Side-chain substitutions in a minibinder directed at a DUF465 protein

The starting design was a helical minibinder of 92 residues, modelled with its second and fourth helices against a helical surface of a DUF465 domain-containing protein from Methylobacterium. All structures and binding effects described here were computed, not measured.

Target sequence: MAGTTEDRLDDLNGQIAVLKMERADQVLLVEARIDRGQDATEDTVVLREIEARIATLQTRTATFARDPR

Starting design: MDLEEIAERLQELLKEGGPQEFFLEGTEIVAEAIEEDEFDLEDLLELRELAKEFIEEAREAGSIEAAFMVPYLTAFLDTIEDYLAEEEAREQ

This is the structural model for those sequences.
């Protein structure tokens, strides 16, 4: 159980790291569109979806850290 | 790697790598130091302050390249704060 819990936590942290990098990429895309005078509405929606996924995964990791069972 | 060695490595990644490479390699190096018991809570707190300094310097630099780094530096800081929360929970 403990080994499985640690593997799940490591996996979740890896997913969060990838999403945080994707968030940074998306921020740059949104800013570039705004700088060019283009509509960034759809790009902003994608950014919010990435942020929501990060928040969901962070909640799961906090649950494992406090009560891994 | 200790804090000084990691700080030097992060500086090298900032100069030589792209923004994504800095983030992925930088967070991996810190995670490995924690796993190997070479990085404790105090080291993480100091690294958090160093990351904040990187962000402030990038914002003040005024160059396009520095501005492009800010989102990835912010992601790095967020990751360090996640590691801090995990370390604090482990000591409880």
């Amino acid at each position: 159980m403990a080994g499985t819990t640690e593997d799940r936590l490591d996996d979740l942290n890896g997913q969060i790291a990838v999403l945080k990098m994707e968030r940074a990429d998306q921020v740059l895309l949104v800013e570039a569109r705004i700088d060019r005078g283009q509509d960034a509405t759809e790009d902003t929606v994608v950014l919010r979806e990435i942020e929501a996924r990060i928040a969901t995964l962070q909640t799961r990791t906090a649950t494992f850290a406090r009560d891994p069972r | 790697m200790d804090l000084e060695e990691i700080a030097e490595r992060l500086q090298e990644l900032l100069k030589e790598g792209g923004p994504q490479e800095f983030f992925l390699e930088g967070t991996e190096i810190v995670a490995e130091a924690i796993e190997e018991d070479e990085f404790d809570l105090e080291d993480l707190l100091e690294l958090r302050e160093l990351a904040k300094e990187f962000i402030e310097e990038a914002r003040e630099a005024g160059s396009i390249e520095a501005a492009f780094m800010v989102p990835y530096l912010t992601a790095f800081l967020d990751t360090i704060e996640d590691y801090l929360a995990e370390e604090e929970a482990r000591e409880q």

From helix 2, binder F23 lay against target A17, K20 and M21. Binder Q20 and L24 also met target M21, and Q20 hydrogen bonded to target D25. From helix 4, P71 and Y72 covered the target's hydrophobic patch of A24, V27 and L28, with Y72 also hydrogen bonding to D25. Further along, binder A75, D78 and D82 gathered around target K20, and binder E86 hydrogen bonded to target N13.

The first candidate, F23L/A75G/E86D, was predicted to be deleterious relative to the starting design. It could not be placed reliably on the target, so its new contacts were unknown. Each substitution shrank an interface side chain, which may have loosened the packing around target K20 and left target N13 out of reach.

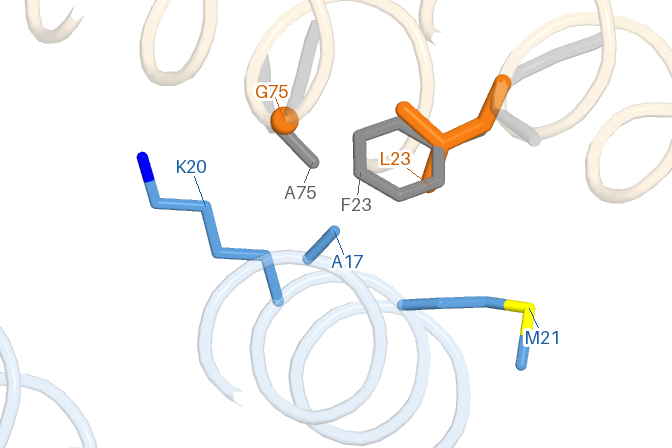
F23L and A75G overlaid on the earlier pose beside target A17, K20 and M21, with old side chains gray, new ones orange and target residues blue. The close-ups each come from a single predicted structure, whose polar contacts are dashed; the text goes by what most predictions agree on, which may be fewer bonds.

F23L/F68M/D82P/E86P also gave a predicted loss, with no dependable binding mode. Binder F68 had only grazed target L28, whereas D82 had formed a salt bridge with target K20. Removing that bridge, distorting helix 4 with prolines and losing the F23 ring were all plausible causes.

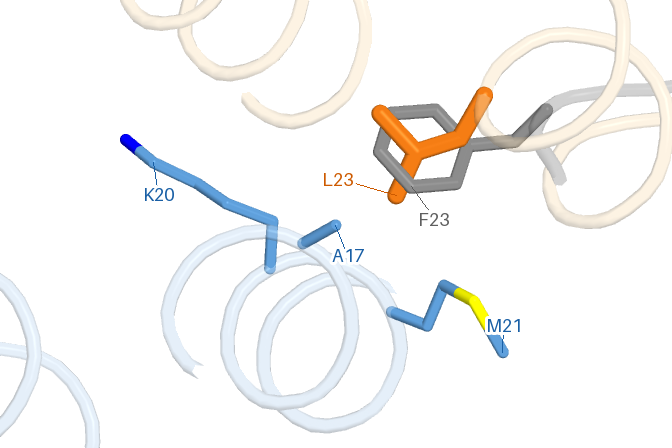
F23L beside target A17, K20 and M21.

E35N was predicted to be neutral and was not kept. Neither glutamate nor asparagine at this helix 2 position made a lasting contact with the target, so removing the charge apparently mattered little here.

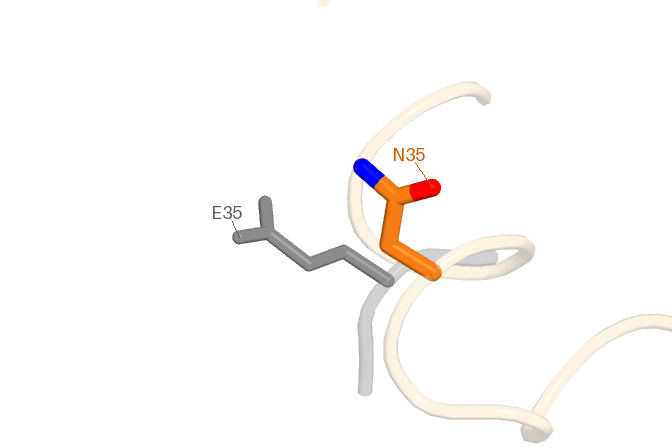
E35N, with no target residue near enough to be drawn.

With D78Y, computed binding went down. The aspartate had rested against target K20 and shared a backbone hydrogen bond with it, while the variant had no well-defined placement. A bulky, neutral ring probably suited the lysine's surroundings less than a small acidic group did.

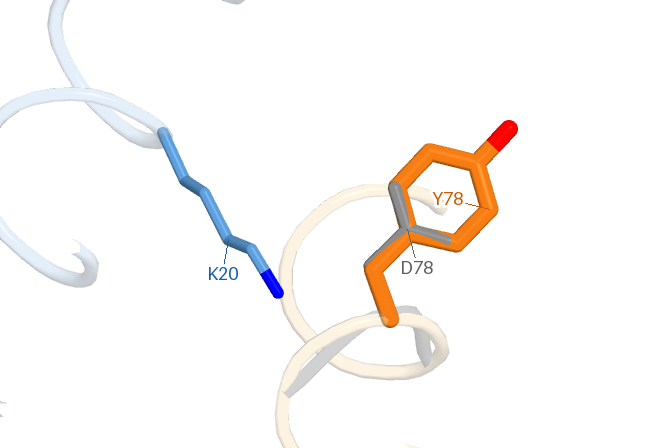
D78Y overlaid on the earlier pose beside target K20.

E86Q produced a large predicted gain and became the running best. Glutamine kept the hydrogen bond to target N13 and added packing against target L9 and A65. An amide is about the size of a carboxylate but costs less to withdraw from water, which may have let it settle against these nonpolar residues. In this model, binder R90 formed a salt bridge with target E6, and binder D82 reached target Q58 as well as K20.

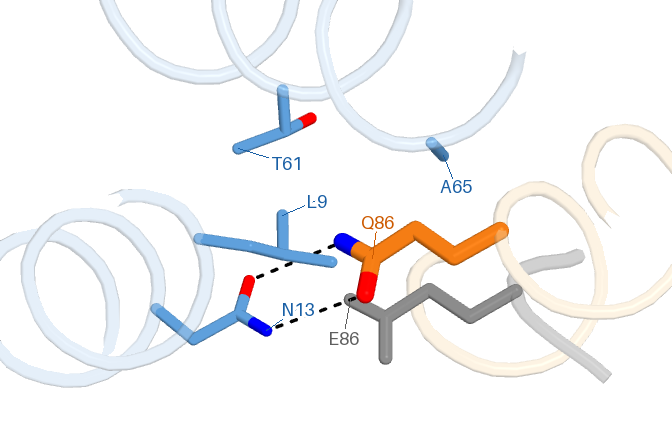
E86Q among target L9, N13, T61 and A65.

Predicted affinity was far lower for F23L/L24Q/Y72K/R90P than for the new running best. No reliable complex emerged. The substitutions altered the hydrophobic cover of target M21 and L28 and removed the arginine paired with target E6, so the loss could not be traced to one site.

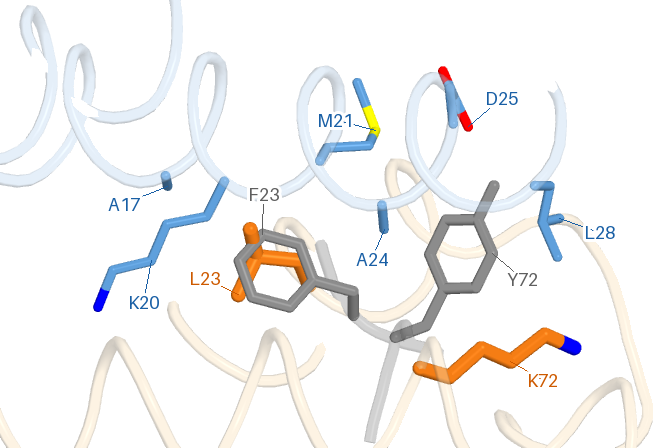
Y72K and F23L overlaid on the earlier pose beside target A17, K20, M21, A24, D25 and L28.

F23N/Y72F/Q86E/R90M was predicted to be strongly deleterious, and its position on the target was uncertain. Q86E reversed the earlier beneficial substitution and probably contributed. The candidate also gave up the F23 ring, the Y72 hydroxyl suited to target D25, and the positive charge facing target E6.

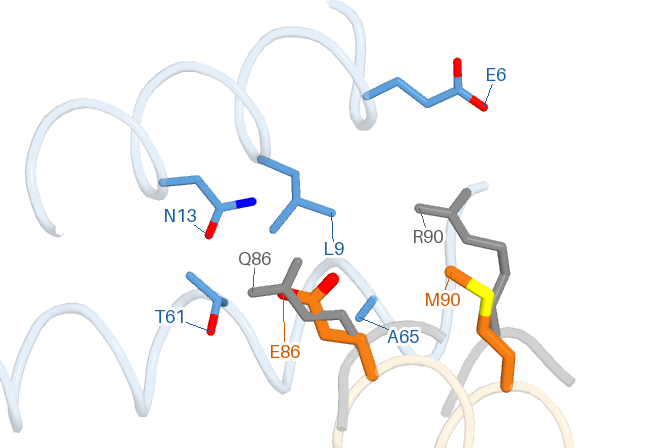
Q86E and R90M overlaid on the earlier pose beside target E6, L9, N13, T61 and A65.

Computed binding fell sharply with F23Q/Y72R/A75D/D82F. The new contacts could not be established, but polar side chains had replaced aromatic rings on largely nonpolar surface, and a charge had replaced the small A75. Phenylalanine also could not reproduce the salt bridge and hydrogen bond that D82 made with target K20 and Q58.

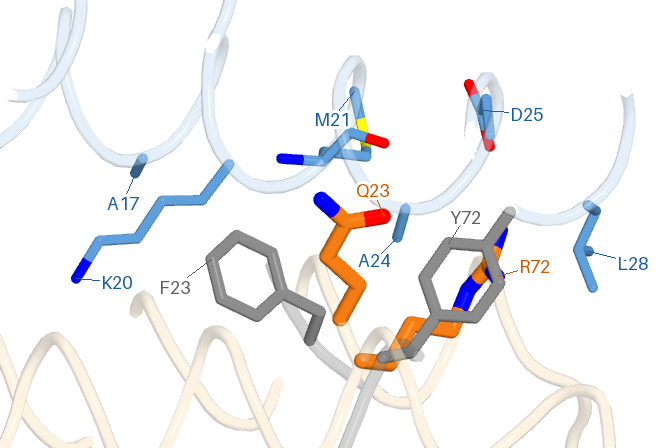
Y72R and F23Q overlaid on the earlier pose beside target A17, K20, M21, A24, D25 and L28.

Y72W alone gave a large predicted loss and left no convincing bound arrangement. Tyrosine had lain against target A24, D25 and L28 while hydrogen bonding to D25. Tryptophan is also aromatic, but it is larger and carries its hydrogen bond donor elsewhere, suggesting that the site depended on the particular shape of tyrosine, its hydroxyl, or both.

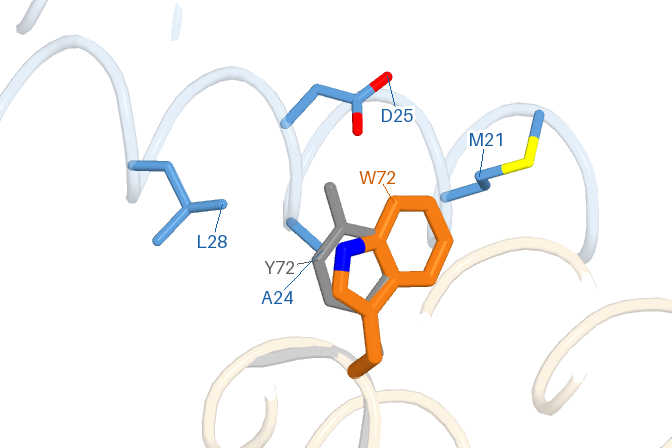
Y72W overlaid on the earlier pose beside target M21, A24, D25 and L28.

For Y72I/T79V/A89W/R90V, predicted affinity was again much lower, and the interface was unresolved. Binder T79 had only brushed target K20, while A89 had fitted against target A65 and R66, where tryptophan may have been too large. Losing the Y72 and R90 contacts offered further explanations, as did adding beta-branched residues to a helix.

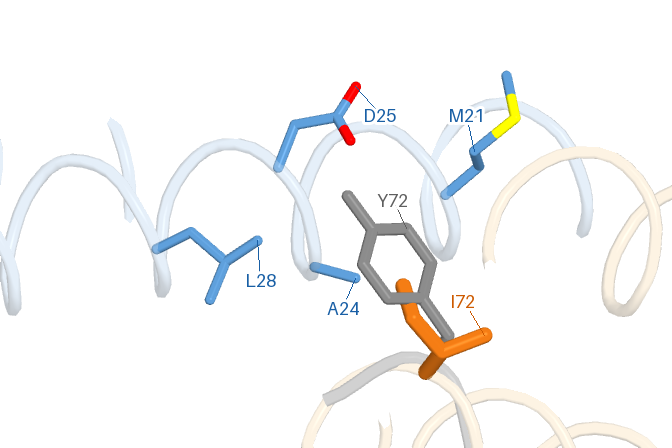
Y72I overlaid on the earlier pose beside target M21, A24, D25 and L28.

E28Q/E35N/Y83F was predicted to be beneficial and was carried forward. In the preceding running best, binder E35 had sat near the similarly charged target D10, whereas N35 lightly touched target E6, D10 and R69. Binder position 28 made no persistent contact before or after, and position 83 still only skimmed target N13. Reduced repulsion may have helped, even though binder R90 now approached the positive target R69. E35N had been neutral in the starting design, however, and no substitution could be credited individually.

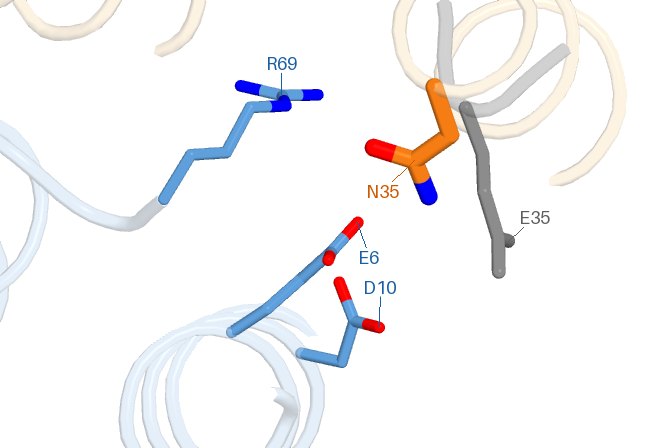
E35N beside target E6, D10 and R69.

Computed binding went up with A7K/Q20R/T27V/L45K, which became the running best. Binder Q20 had by this stage contacted only target M21, and arginine kept that packing while adding a salt bridge to target D25. Binder positions 7 and 45 had no stable target contacts, position 27 lost a marginal one with target A17, and binder R90 was no longer close to target R69. The salt bridge was the most direct explanation, although Q20R was not tested alone.

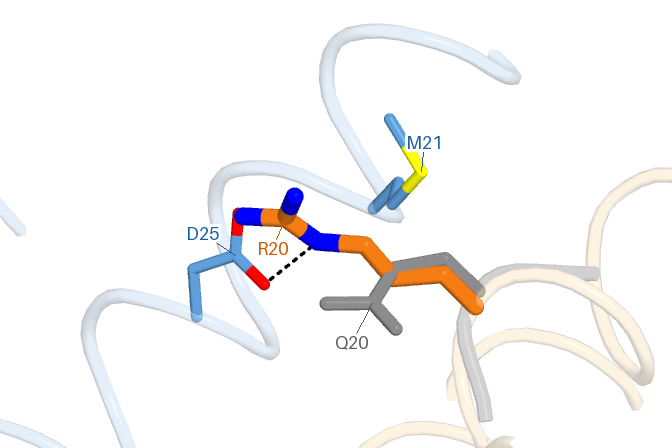
Q20R beside target M21 and D25.

N35R/P71I/Y72L/T79Y brought a large predicted loss, with no trustworthy model of the complex. Binder N35 and T79 had been peripheral, but P71 and Y72 had covered target A24, V27 and L28. Their replacements were still hydrophobic, so altered shape or the missing hydrogen bond to target D25 may have mattered, as may added bulk near target K20.

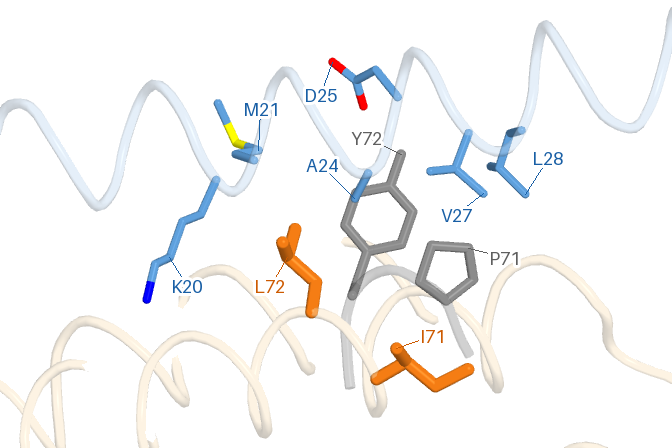
Y72L and P71I overlaid on the earlier pose beside target K20, M21, A24, D25, V27 and L28.

R20Y/Y72S/D82E was predicted to be strongly deleterious and found no clear seat on the target. It replaced the arginine and tyrosine that had held target D25, and serine was probably too short to cover target L28. D82E preserved the charge facing target K20 but lengthened the side chain, with an effect that could not be separated from the others.

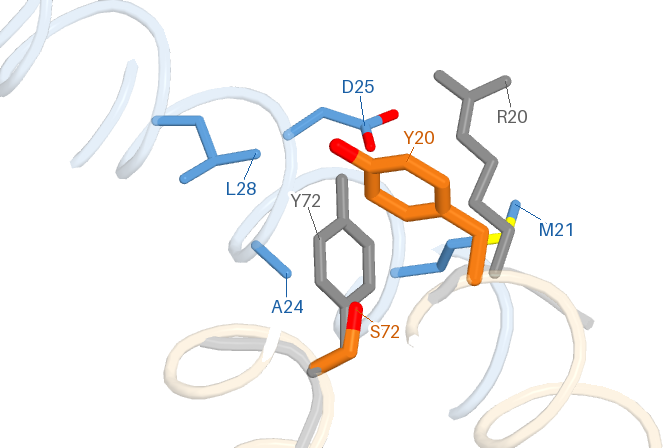
R20Y and Y72S overlaid on the earlier pose beside target M21, A24, D25 and L28.

E91A left computed binding essentially unchanged and was not retained. Neither residue at this position near the binder's C-terminus engaged the target consistently. A hydrogen bond appeared between binder N35 and target D10, without evident benefit.

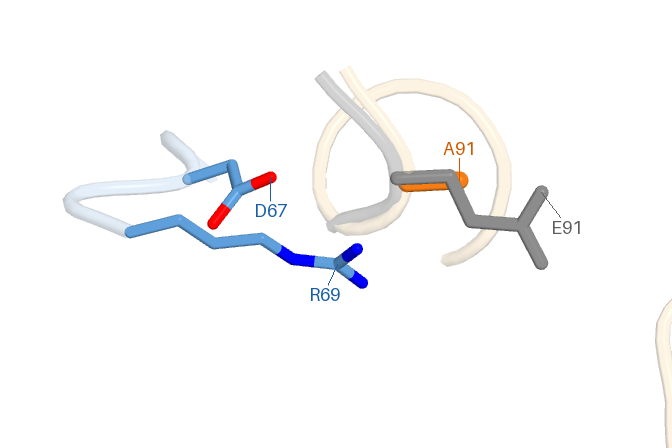
E91A with target D67 and R69.

L24M was predicted to be neutral, and leucine was kept. Both side chains rested against target M21, suggesting that this contact accepted either of these similarly sized hydrophobic residues.

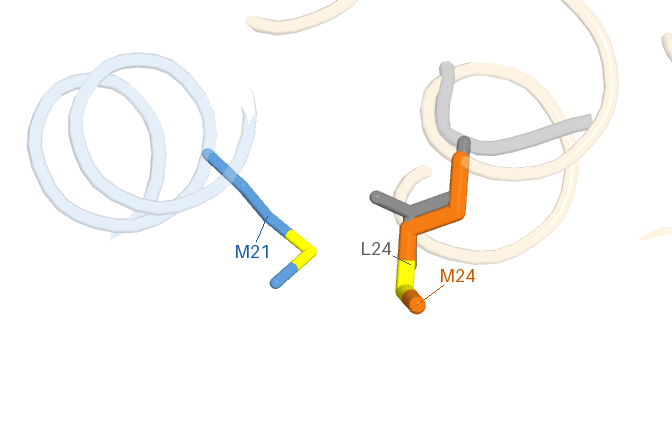
L24M beside target M21.

The best design overall carried A7K/Q20R/T27V/E28Q/E35N/L45K/Y83F/E86Q. Its interface was modelled with confidence, and its predicted affinity was far higher than that of the starting design.

Final design: MDLEEIKERLQELLKEGGPREFFLEGVQIVAEAINEDEFDLEDLKELRELAKEFIEEAREAGSIEAAFMVPYLTAFLDTIEDFLAQEEAREQ

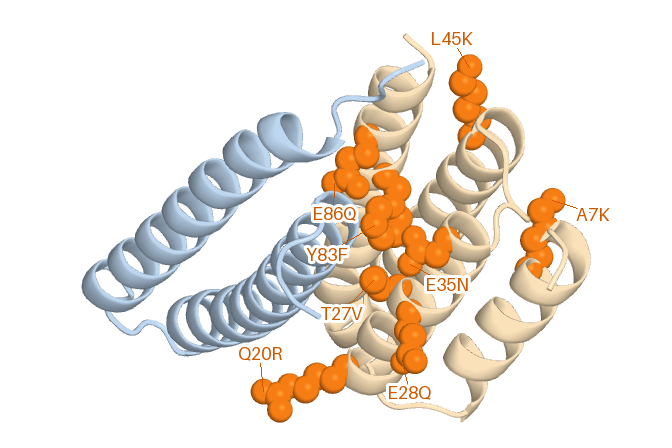
The final complex, with the target pale blue, the binder pale orange and side chains that differ from the start as orange spheres.

Taken together, the predictions favored hydrophobic cover of the target helix from A17 to L28, supplied by binder F23, P71 and Y72 and by leucine or methionine at position 24. Tyrosine at 72 combined this packing with a hydrogen bond to target D25, and every candidate replacing it showed a large predicted loss, although only tryptophan was tested alone.

Around this core, the favored binder offered complementary charges, with arginine at 20 for target D25 and aspartates at 78 and 82, beside a small A75, for target K20. The clearest single predicted gain came from a neutral amide at 86, whose hydrogen bond to target N13 persisted in the final model although its added packing did not. Nearby, binder A89 covered target A65. The predictions argued against replacing Y72 or putting a bulky ring at 78 and, less directly, against shrinking F23, introducing prolines into helix 4 or leaving an acidic side chain near target D10.